# Designing a minibinder for a glyoxalase-like protein

Our target is a glyoxalase-like domain-containing protein from Pseudomonadota, possibly one domain of a larger chain. The site is a set of strands with neighbouring helices and loops, and our binder has 65 residues in four helices. Every structure and outcome here is a computed prediction, with no assay behind it.

The target: MADYLRLRQICLAAPKLDRLVDDLQEIFDIKVCYRDPNVAKYGLQNALFVIGDGFLEIVSPTEPNTAGGRFIERTKGHGGYMAIFQANDVRRRQKHAETIGVRVAHVIDRDAYQNVQLHPRDCRAAFIEFGHSVGGDERSGTWTPAGENWKSFISTGQTKRMLGIEIESPNPNDLAAHWSKIIETPLVKDKDGNPQLTFEDGTIRFVKGENECLGALAVEVTDVAATLSRAVSCGYRVERDTFHLGGVNFRVRG

The starting binder: MTIDELIEKFKKGELTIEEAEELARLMAKAYRETGDAIEISEKMKGVSIEDERALKILFLRYLAE

Folding the sequences together gives this model.
Amino acid sequence: MADYLRLRQICLAAPKLDRLVDDLQEIFDIKVCYRDPNVAKYGLQNALFVIGDGFLEIVSPTEPNTAGGRFIERTKGHGGYMAIFQANDVRRRQKHAETIGVRVAHVIDRDAYQNVQLHPRDCRAAFIEFGHSVGGDERSGTWTPAGENWKSFISTGQTKRMLGIEIESPNPNDLAAHWSKIIETPLVKDKDGNPQLTFEDGTIRFVKGENECLGALAVEVTDVAATLSRAVSCGYRVERDTFHLGGVNFRVRG
Amino acid sequence: MTIDELIEKFKKGELTIEEAEELARLMAKAYRETGDAIEISEKMKGVSIEDERALKILFLRYLAE
């Protein structure tokens, strides 16, 4: 078998954390599996939700006028900022990116965990990161960003899994070709003719939009109407099984 | 403070918010000048994975500017 690649974690940046965490718990009946105890030292706070065996992270500033606060201001309400892929061979992915002219911005190289961060300007729409956790070849294994105990927080009675993301572009075919080349995953077409990348446990769809951004996250739930009713009760406007939270559209699917 | 001095504080978990922002900013400046991520990344050996991942968020913000 060649390399594996999983769309494992989606990261949102938002100006406030606590309300979003409360709302996500109420709407989706999902649990925070990890909060990094050390990010406060850097003016940040986070919450990482487990959704099935995928992860949704929200990061926000703890104080105004920090680097994190300025980051949020510059997103102009587009909260989806990073897709994290789990791979078995991060160094090969690093070398591939360099070969095709995508710069490497940072690496982490530890016995238990390897990571490569691609240069934000070379990815377009969202940042791309590859990570490998020793002991994580099975999806039920280790995922270092989620902490040691993430499996004890799985709650799938009402929300089953993340289905994937949508990336917007004025030219979705061009951006899709770029991402396909970076992550070495062939393009297919979805039912509406949009370019799509497909992974073992999710998809990335590239759709027409005014700006390049990570604009939506699709989530599978057991009862669409009940989930949407809880979103309305939390104060969100729902349209076509979608509501806007954390700077992205949540697509609620059955 | 130099990058090396800030990294030594980082390994001890002793950066203040201002020092973490300064380290992230200096890392982005060094990267813009050299295009080389490897030297700084090697110096981070000894920092916990959690701390390095957290600082990376700040670094990416400065680098994206």
């Amino acid at each position: 078998m060649a390399d594996y690649l999983r769309l494992r974690q989606i990261c949102l940046a938002a100006p406030k954390l606590d309300r979003l965490v409360d709302d996500l718990q109420e709407i989706f009946d999902i649990k925070v599996c990890y909060r990094d105890p050390n990010v406060a030292k850097y003016g940040l706070q986070n919450a990482l939700f487990v959704i099935g065996d995928g992860f949704l992270e929200i990061v926000s500033p703890t104080e105004p006028n920090t680097a994190g606060g300025r980051f949020i201001e510059r997103t102009k309400g587009h909260g989806g900022y990073m897709a994290i892929f789990q791979a078995n061979d991060v160094r090969r992915r690093q070398k591939h990116a360099e070969t095709i002219g995508v710069r490497v911005a940072h690496v982490i190289d530890r016995d238990a965990y390897q990571n490569v961060q691609l240069h934000p300007r070379d990815c377009r729409a969202a940042f791309i990161e590859f990570g490998h956790s020793v002991g994580g070849d099975e999806r039920s294994g280790t995922w270092t960003p989620a902490g040691e105990n993430w499996k004890s927080f799985i709650s799938t009675g009402q929300t089953k899994r993340m289905l994937g993301i949508e990336i917007e572009s004025p030219n979705p075919n061009d951006l899709a070709a770029h991402w396909s080349k970076i992550i070495e995953t062939p393009l297919v077409k979805d039912k509406d003719g949009n370019p799509q990348l497909t992974f073992e446990d999710g998809t990335i769809r590239f759709v027409k939009g005014e700006n390049e951004c990570l604009g939506a996250l699709a989530v599978e739930v057991t009862d669409v109407a009940a989930t949407l009713s809880r979103a309305v009760s939390c104060g969100y406007r729902v349209e076509r099984d979608t509501f806007h939270l954390g700077g992205v559209n949540f697509r609620v699917r059955g | 403070m130099t990058i090396d001095e800030l990294i030594e504080k980082f390994k001890k978990g002793e950066l203040t918010i201002e020092e973490a922002e300064e380290l992230a900013r200096l890392m982005a400046k060094a990267y813009r000048e050299t295009g080389d991520a490897i030297e700084i990344s090697e110096k981070m050996k000894g920092v916990s994975i959690e701390d390095e991942r957290a600082l990376k968020i700040l670094f990416l913000r400065y680098l994206a500017e």

Each step mutates the best binder so far, the incumbent, and only improvements carry forward. Mutated residues always belong to the binder, and the partners they touch to the target.

## Along the binder's fourth helix

We begin with leucine in place of Asp51, phenylalanine in place of Arg53, isoleucine in place of Phe59 and aspartate in place of Glu65. The originals meet target Lys41, Tyr113, Ala105 and Arg74, respectively. Assessed against the incumbent, predicted binding is far weaker. The salt bridges to target Lys41 and Arg74 disappear, which may contribute, though we cannot single out one mutation.

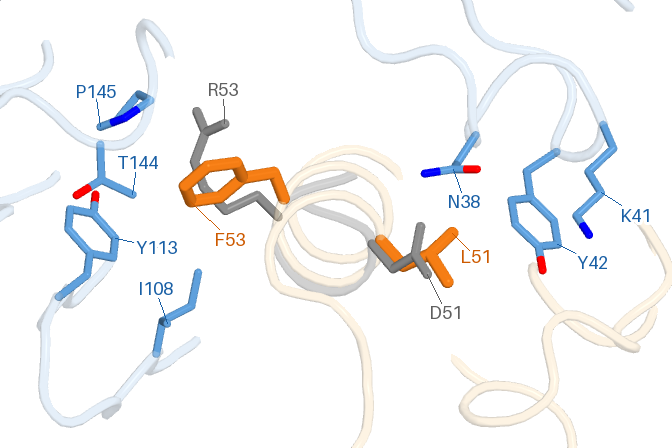
Phenylalanine in place of Arg53 and leucine in place of Asp51, old side chains gray and new orange, with target Lys41, Tyr42 and Tyr113 in blue. Throughout, dashed lines are the polar contacts of just the one model drawn; some don't hold up in repeat predictions, and the text doesn't count them.

Now take tyrosine in place of Ser48, aspartate in place of Ala54, leucine in place of Arg61 and glutamine in place of Leu63. The serine grazes target Asn38; the others rest on Tyr42, Phe71 and His119. We'd expect much weaker binding. No reliable arrangement emerges, so a penalty for burying the aspartate is only a guess.

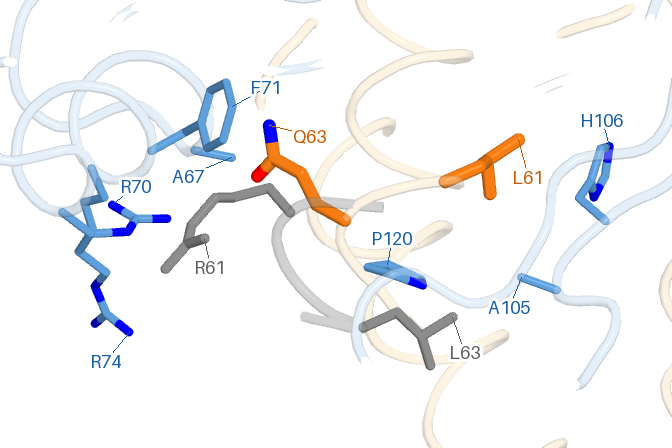
Glutamine in place of Leu63 and leucine in place of Arg61, overlaid on the earlier pose near target Phe71, Arg74 and Ala105.

Next come glutamate in place of Met44, arginine in place of both Glu52 and Lys56, and tryptophan in place of Ala64. The methionine backbone and Glu52 engage target Arg110, the lysine pairs with Glu129, and the alanine touches Pro120. The computed outcome is strongly negative, and the binder cannot be placed with confidence. Repulsion between binder Arg52 and target Arg110 is one possible cause.

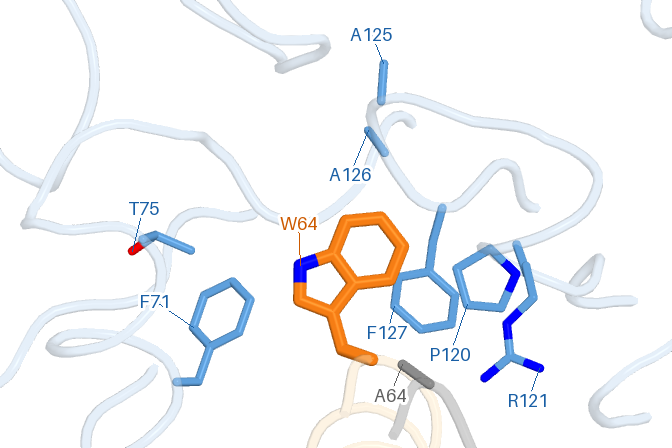
Tryptophan in place of Ala64, with target Pro120, Arg121 and Phe127.

Consider glutamate in place of Val47, serine in place of Glu50, proline in place of Asp51 and methionine in place of Tyr62. Glu50 makes little contact; the others hydrogen-bond to target Arg110, Tyr42 and Arg70. Our calculations indicate that this set heavily disfavors the complex. We have no dependable structure to explain why.

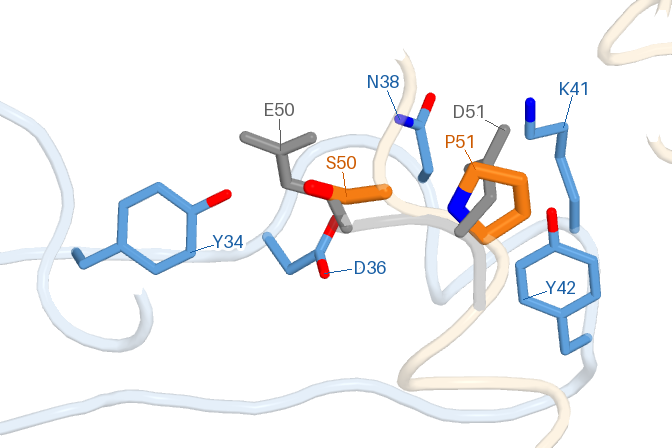
Proline in place of Asp51 and serine in place of Glu50, overlaid on the earlier pose near target Asn38, Lys41 and Tyr42.

Another step puts aspartate in place of Phe10, threonine in place of Lys45, tyrosine in place of Arg61 and histidine in place of Leu63. The lysine is peripheral, while the others lie against target Tyr42, Phe71 and His119. This binder is predicted to be far looser. Its placement is again uncertain; making two hydrophobic contact residues polar may be costly.

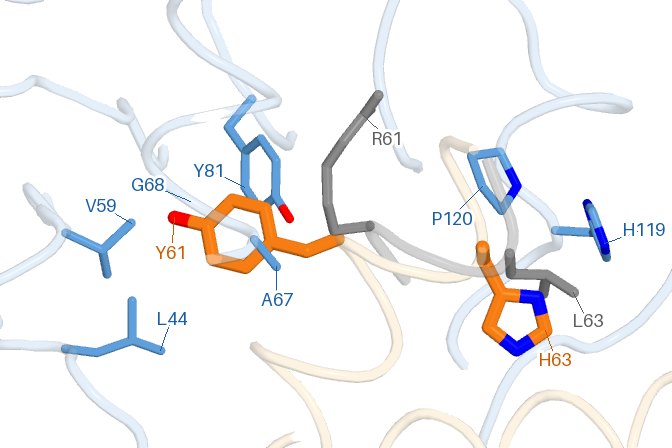
Tyrosine in place of Arg61 and histidine in place of Leu63, with target Ala67, Tyr81 and His119.

## The target's strands and their neighbours

What about phenylalanine in place of Glu52? The glutamate hydrogen-bonds to target His106, touches Ile108 and forms a salt bridge with Arg110. As modelled, this variant is a far weaker binder. The ring lies against His106 and Ile108 but makes neither polar bond, suggesting that packing cannot substitute for them.

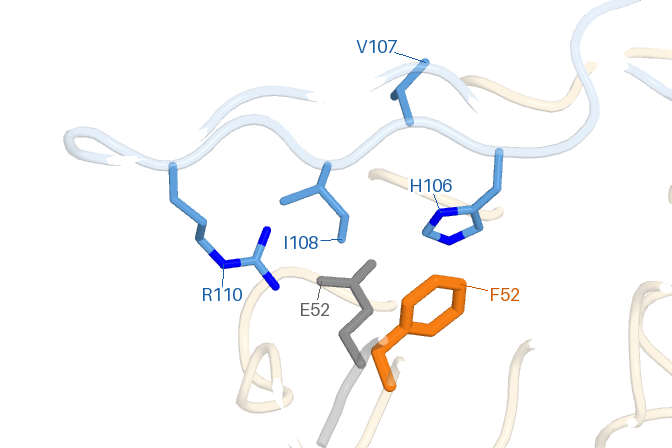
Phenylalanine in place of Glu52, with target His106, Ile108 and Arg110.

And leucine in place of Lys56? The lysine touches target His106, hydrogen-bonds to Asn115 and Gln117, and pairs with Glu129. When we assess this variant, predicted binding is stronger, so it becomes the incumbent. Leucine keeps only His106, which gains a hydrogen bond from binder Ser41. Perhaps the lysine's bonds do not repay the cost of removing its charge from water in this setting.

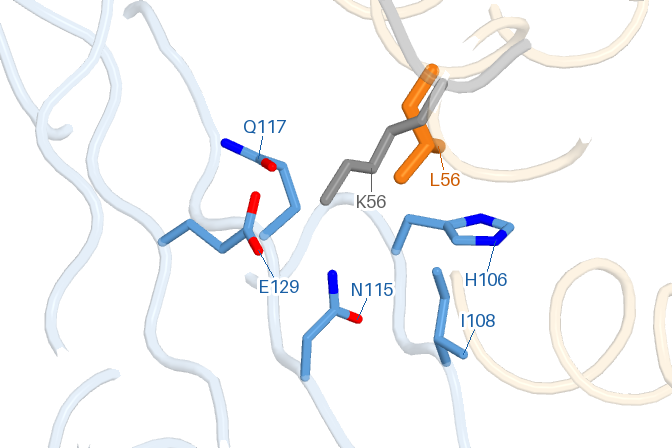
Leucine in place of Lys56, with target His106, Gln117 and Glu129.

Now we put asparagine in place of Thr16, lysine in place of Leu56, tyrosine in place of Ile57 and methionine in place of Arg61. The threonine grazes target Lys41, the leucine touches His106, the isoleucine meets Leu44 and Val59, and the arginine lies on Phe71 near Arg70 and Arg74. We'd expect stronger binding, and all four carry forward.

Binder Lys56 recovers its bonds. Tyr57 reaches target Tyr81 and Met82 and hydrogen-bonds to the target's Glu57, while binder Met61 settles against Ala67, Gly68, Phe71 and Tyr81. Fuller packing and less charge repulsion plausibly help, but the credit belongs to the set.

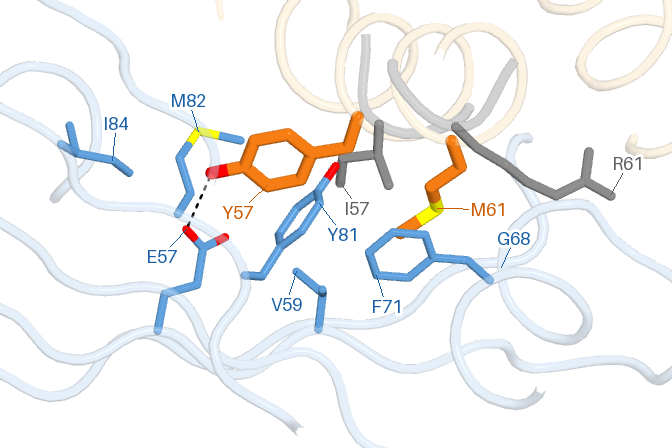
Tyrosine in place of Ile57 and methionine in place of Arg61, with target Glu57, Phe71, Tyr81 and Met82.

Next is isoleucine in place of Leu58, which touches target Ala67. The computed outcome is about flat, so leucine stays. Isoleucine meets target Tyr42 and Leu44 instead, apparently an even trade.

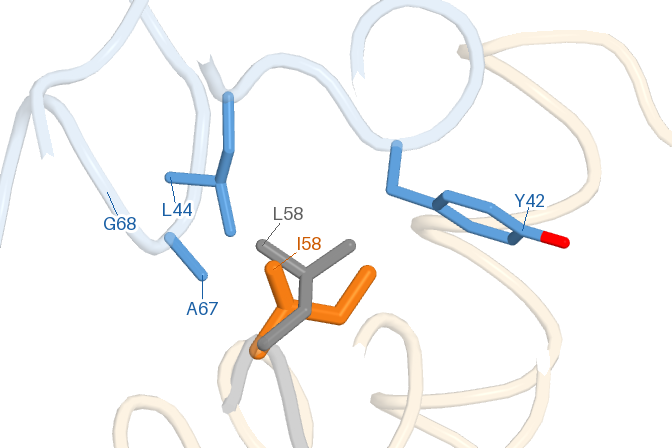
Isoleucine in place of Leu58, with target Tyr42, Leu44 and Ala67.

## Across the site, from rim to rim

Take glutamine in place of Glu50, which skims target Tyr34 and Asp36. Our calculations find it roughly neutral for binding, and the incumbent stands. Glutamine rests on Tyr34 and hydrogen-bonds to the backbone of target Thr144, but binder Asp51 loses its salt bridge. The changes may cancel.

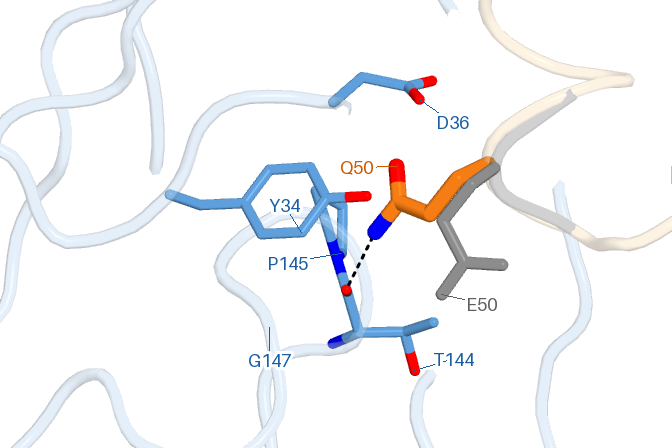
Glutamine in place of Glu50, with target Tyr34, Asp36 and Thr144.

This step combines glycine in place of Ala20, glutamate in place of Ala37, glutamine in place of Glu52 and tryptophan in place of Phe59. The originals contact target Tyr42, Val104, Arg110 and Ala105, respectively. The prediction is a much looser binder. Gln52 keeps the hydrogen bond to target His106 but loses the salt bridge, again pointing to charge, though glycine could also destabilize its helix.

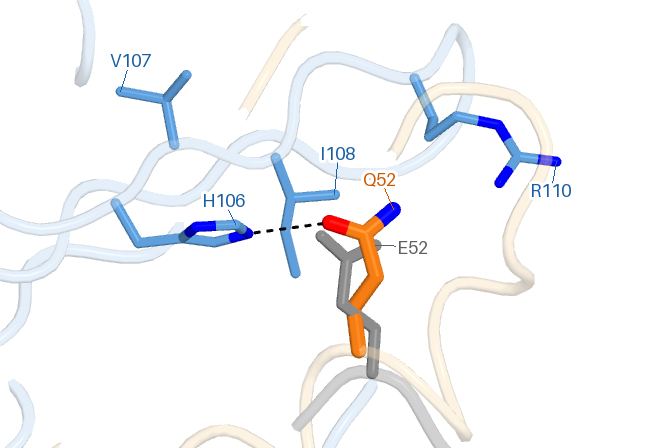
Glutamine in place of Glu52, with target His106 and Arg110.

Now try tyrosine in place of Leu15, glutamine in place of Arg53 and isoleucine in place of Leu58. Leu15 brushes target Tyr42, the arginine bonds to Tyr113 and Glu129, and Leu58 touches Ala67. As modelled, this is a weaker binder. The tyrosine and isoleucine both engage target Tyr42, but glutamine gives up the arginine's bonds and most of its packing, which may outweigh those gains.

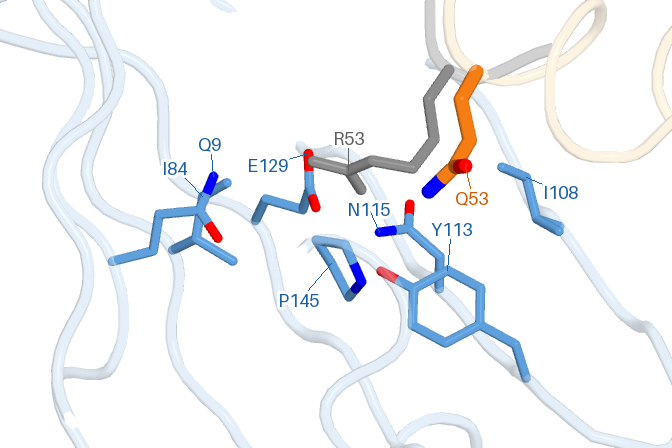
Glutamine in place of Arg53, with target Tyr113, Glu129 and Pro145.

Then comes glutamine in place of Ala64, whose backbone hydrogen-bonds to target Arg121. Its predicted binding is on par with the incumbent's, so alanine remains. Glutamine keeps that bond and adds contact with target Pro120 and Phe127, perhaps offset by losses elsewhere.

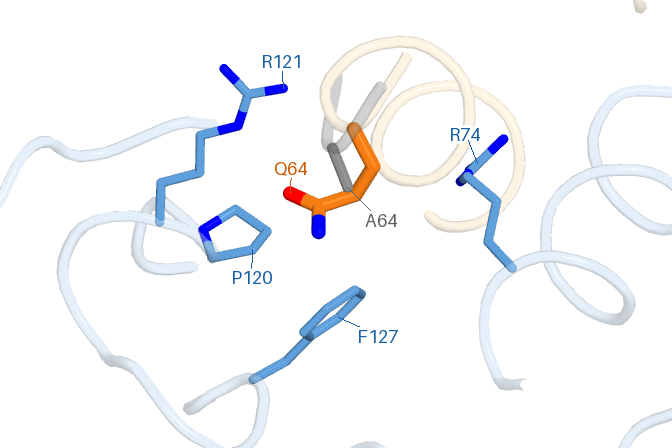
Glutamine in place of Ala64, with target Pro120, Arg121 and Phe127.

A helical turn away, we put tyrosine in place of Leu60, which sits on target Gln117 and Phe127. We'd expect far weaker binding. Tyrosine actually touches more, and hydrogen-bonds to the backbone of target Leu118, while binder Arg53 loses its bonds to Tyr113 and Glu129. The bulky ring may be shifting the helix.

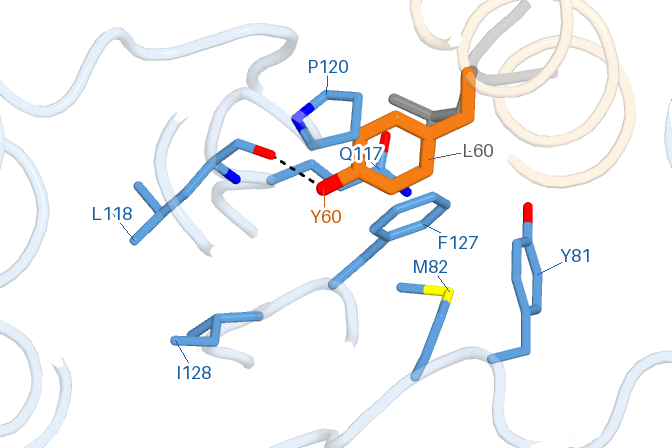
Tyrosine in place of Leu60, with target Gln117, Leu118 and Phe127.

## The target's flanking helices

Consider lysine in place of Glu18, valine in place of Ala28 and isoleucine in place of Leu58. Only the leucine has a persistent partner, target Ala67. The computed outcome is positive for binding, giving a new incumbent. Isoleucine now spans target Tyr42, Leu44 and Ala67, and binder Tyr57 moves its hydrogen bond to target Glu129. Since isoleucine alone is neutral, the other mutations probably matter indirectly, in a way the contacts do not explain.

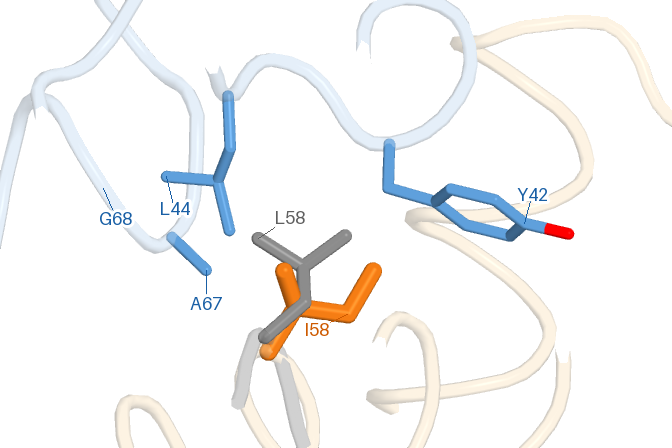
Isoleucine in place of Leu58, with target Tyr42, Leu44, Ala67 and Gly68.

Next are tyrosine in place of Glu52, isoleucine in place of Ala54, leucine in place of Ile58 and methionine in place of Glu65. The middle two touch target Tyr42; Glu52 pairs with target Arg110, and Glu65 with Arg70 and Arg74. Our calculations indicate that this disfavors the complex. All four replacements find packing partners, but both glutamates' salt bridges vanish, a likely contributor.

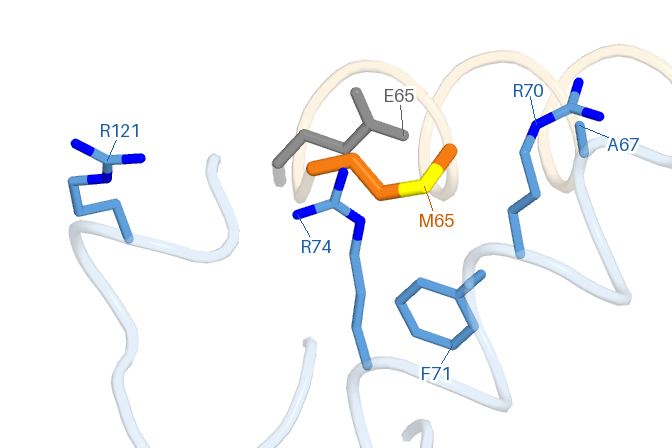
Methionine in place of Glu65, with target Arg70, Phe71 and Arg74.

We move to proline in place of Phe10, valine in place of Ile17 and arginine in place of Lys45. The first two rest on target Tyr42, and the lysine hardly reaches Arg110. The predicted grip is about the same, so the incumbent stays. Proline largely lets go, valine keeps most contacts and arginine remains peripheral. Binder Leu15 now meets Tyr42, possibly compensating.

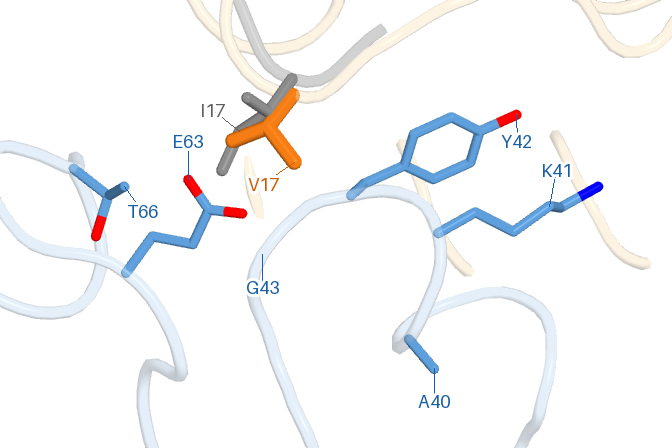
Valine in place of Ile17, with target Tyr42, Gly43 and Glu63.

Now take leucine in place of Tyr31, isoleucine in place of Leu60 and valine in place of Tyr62. The tyrosines hydrogen-bond to the target backbone at Val104 and Ala67, and the leucine touches Gln117 and Phe127. As modelled, this binder is about equally effective, and it is not kept. Isoleucine preserves both partners, while the lost tyrosine bonds seem dispensable, perhaps because binder Glu21 gains a salt bridge to target Arg70.

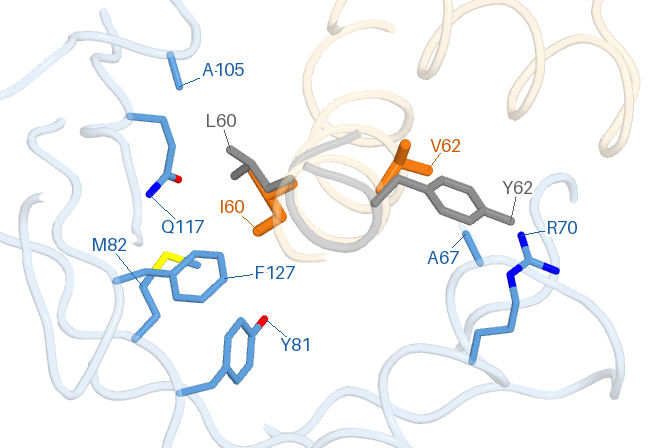
Isoleucine in place of Leu60 and valine in place of Tyr62, with target Ala67, Gln117 and Phe127.

## The whole interface

The best design overall is: MTIDELIEKFKKGELNIKEAEELARLMVKAYRETGDAIEISEKMKGVSIEDERALKYIFLMYLAE

It differs from the start by carrying Asn16, Lys18, Val28, Tyr57, Ile58 and Met61. Its interface is confidently modelled, and its predicted binding is far better than the starting binder's.

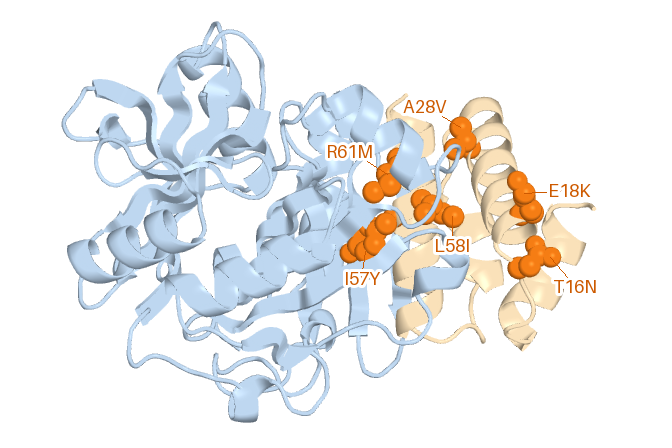
The final complex, target pale blue and binder pale orange, with side chains that differ from the start as orange spheres.

So what does this target want? The predictions favor an interface carried by the binder's fourth helix, with complementary charges around a hydrophobic middle. The clearest case is glutamate at binder position 52, facing target Arg110: every variant replacing it fares worse. Asp51, Arg53 and Glu65 on the binder also look worth keeping, though that evidence comes from combined mutations. Position 56 is less settled, since the best design has lysine, yet leucine wins the only direct comparison.

For the middle, the predictions favor tyrosine at 57 against target Met82, isoleucine or leucine at 58, leucine or isoleucine at 60 against target Phe127, and methionine at 61 against target Phe71. They argue against tyrosine at 60, against giving up the negative charge at 52 and, more tentatively, against a positive charge at 61 beside the target's arginines.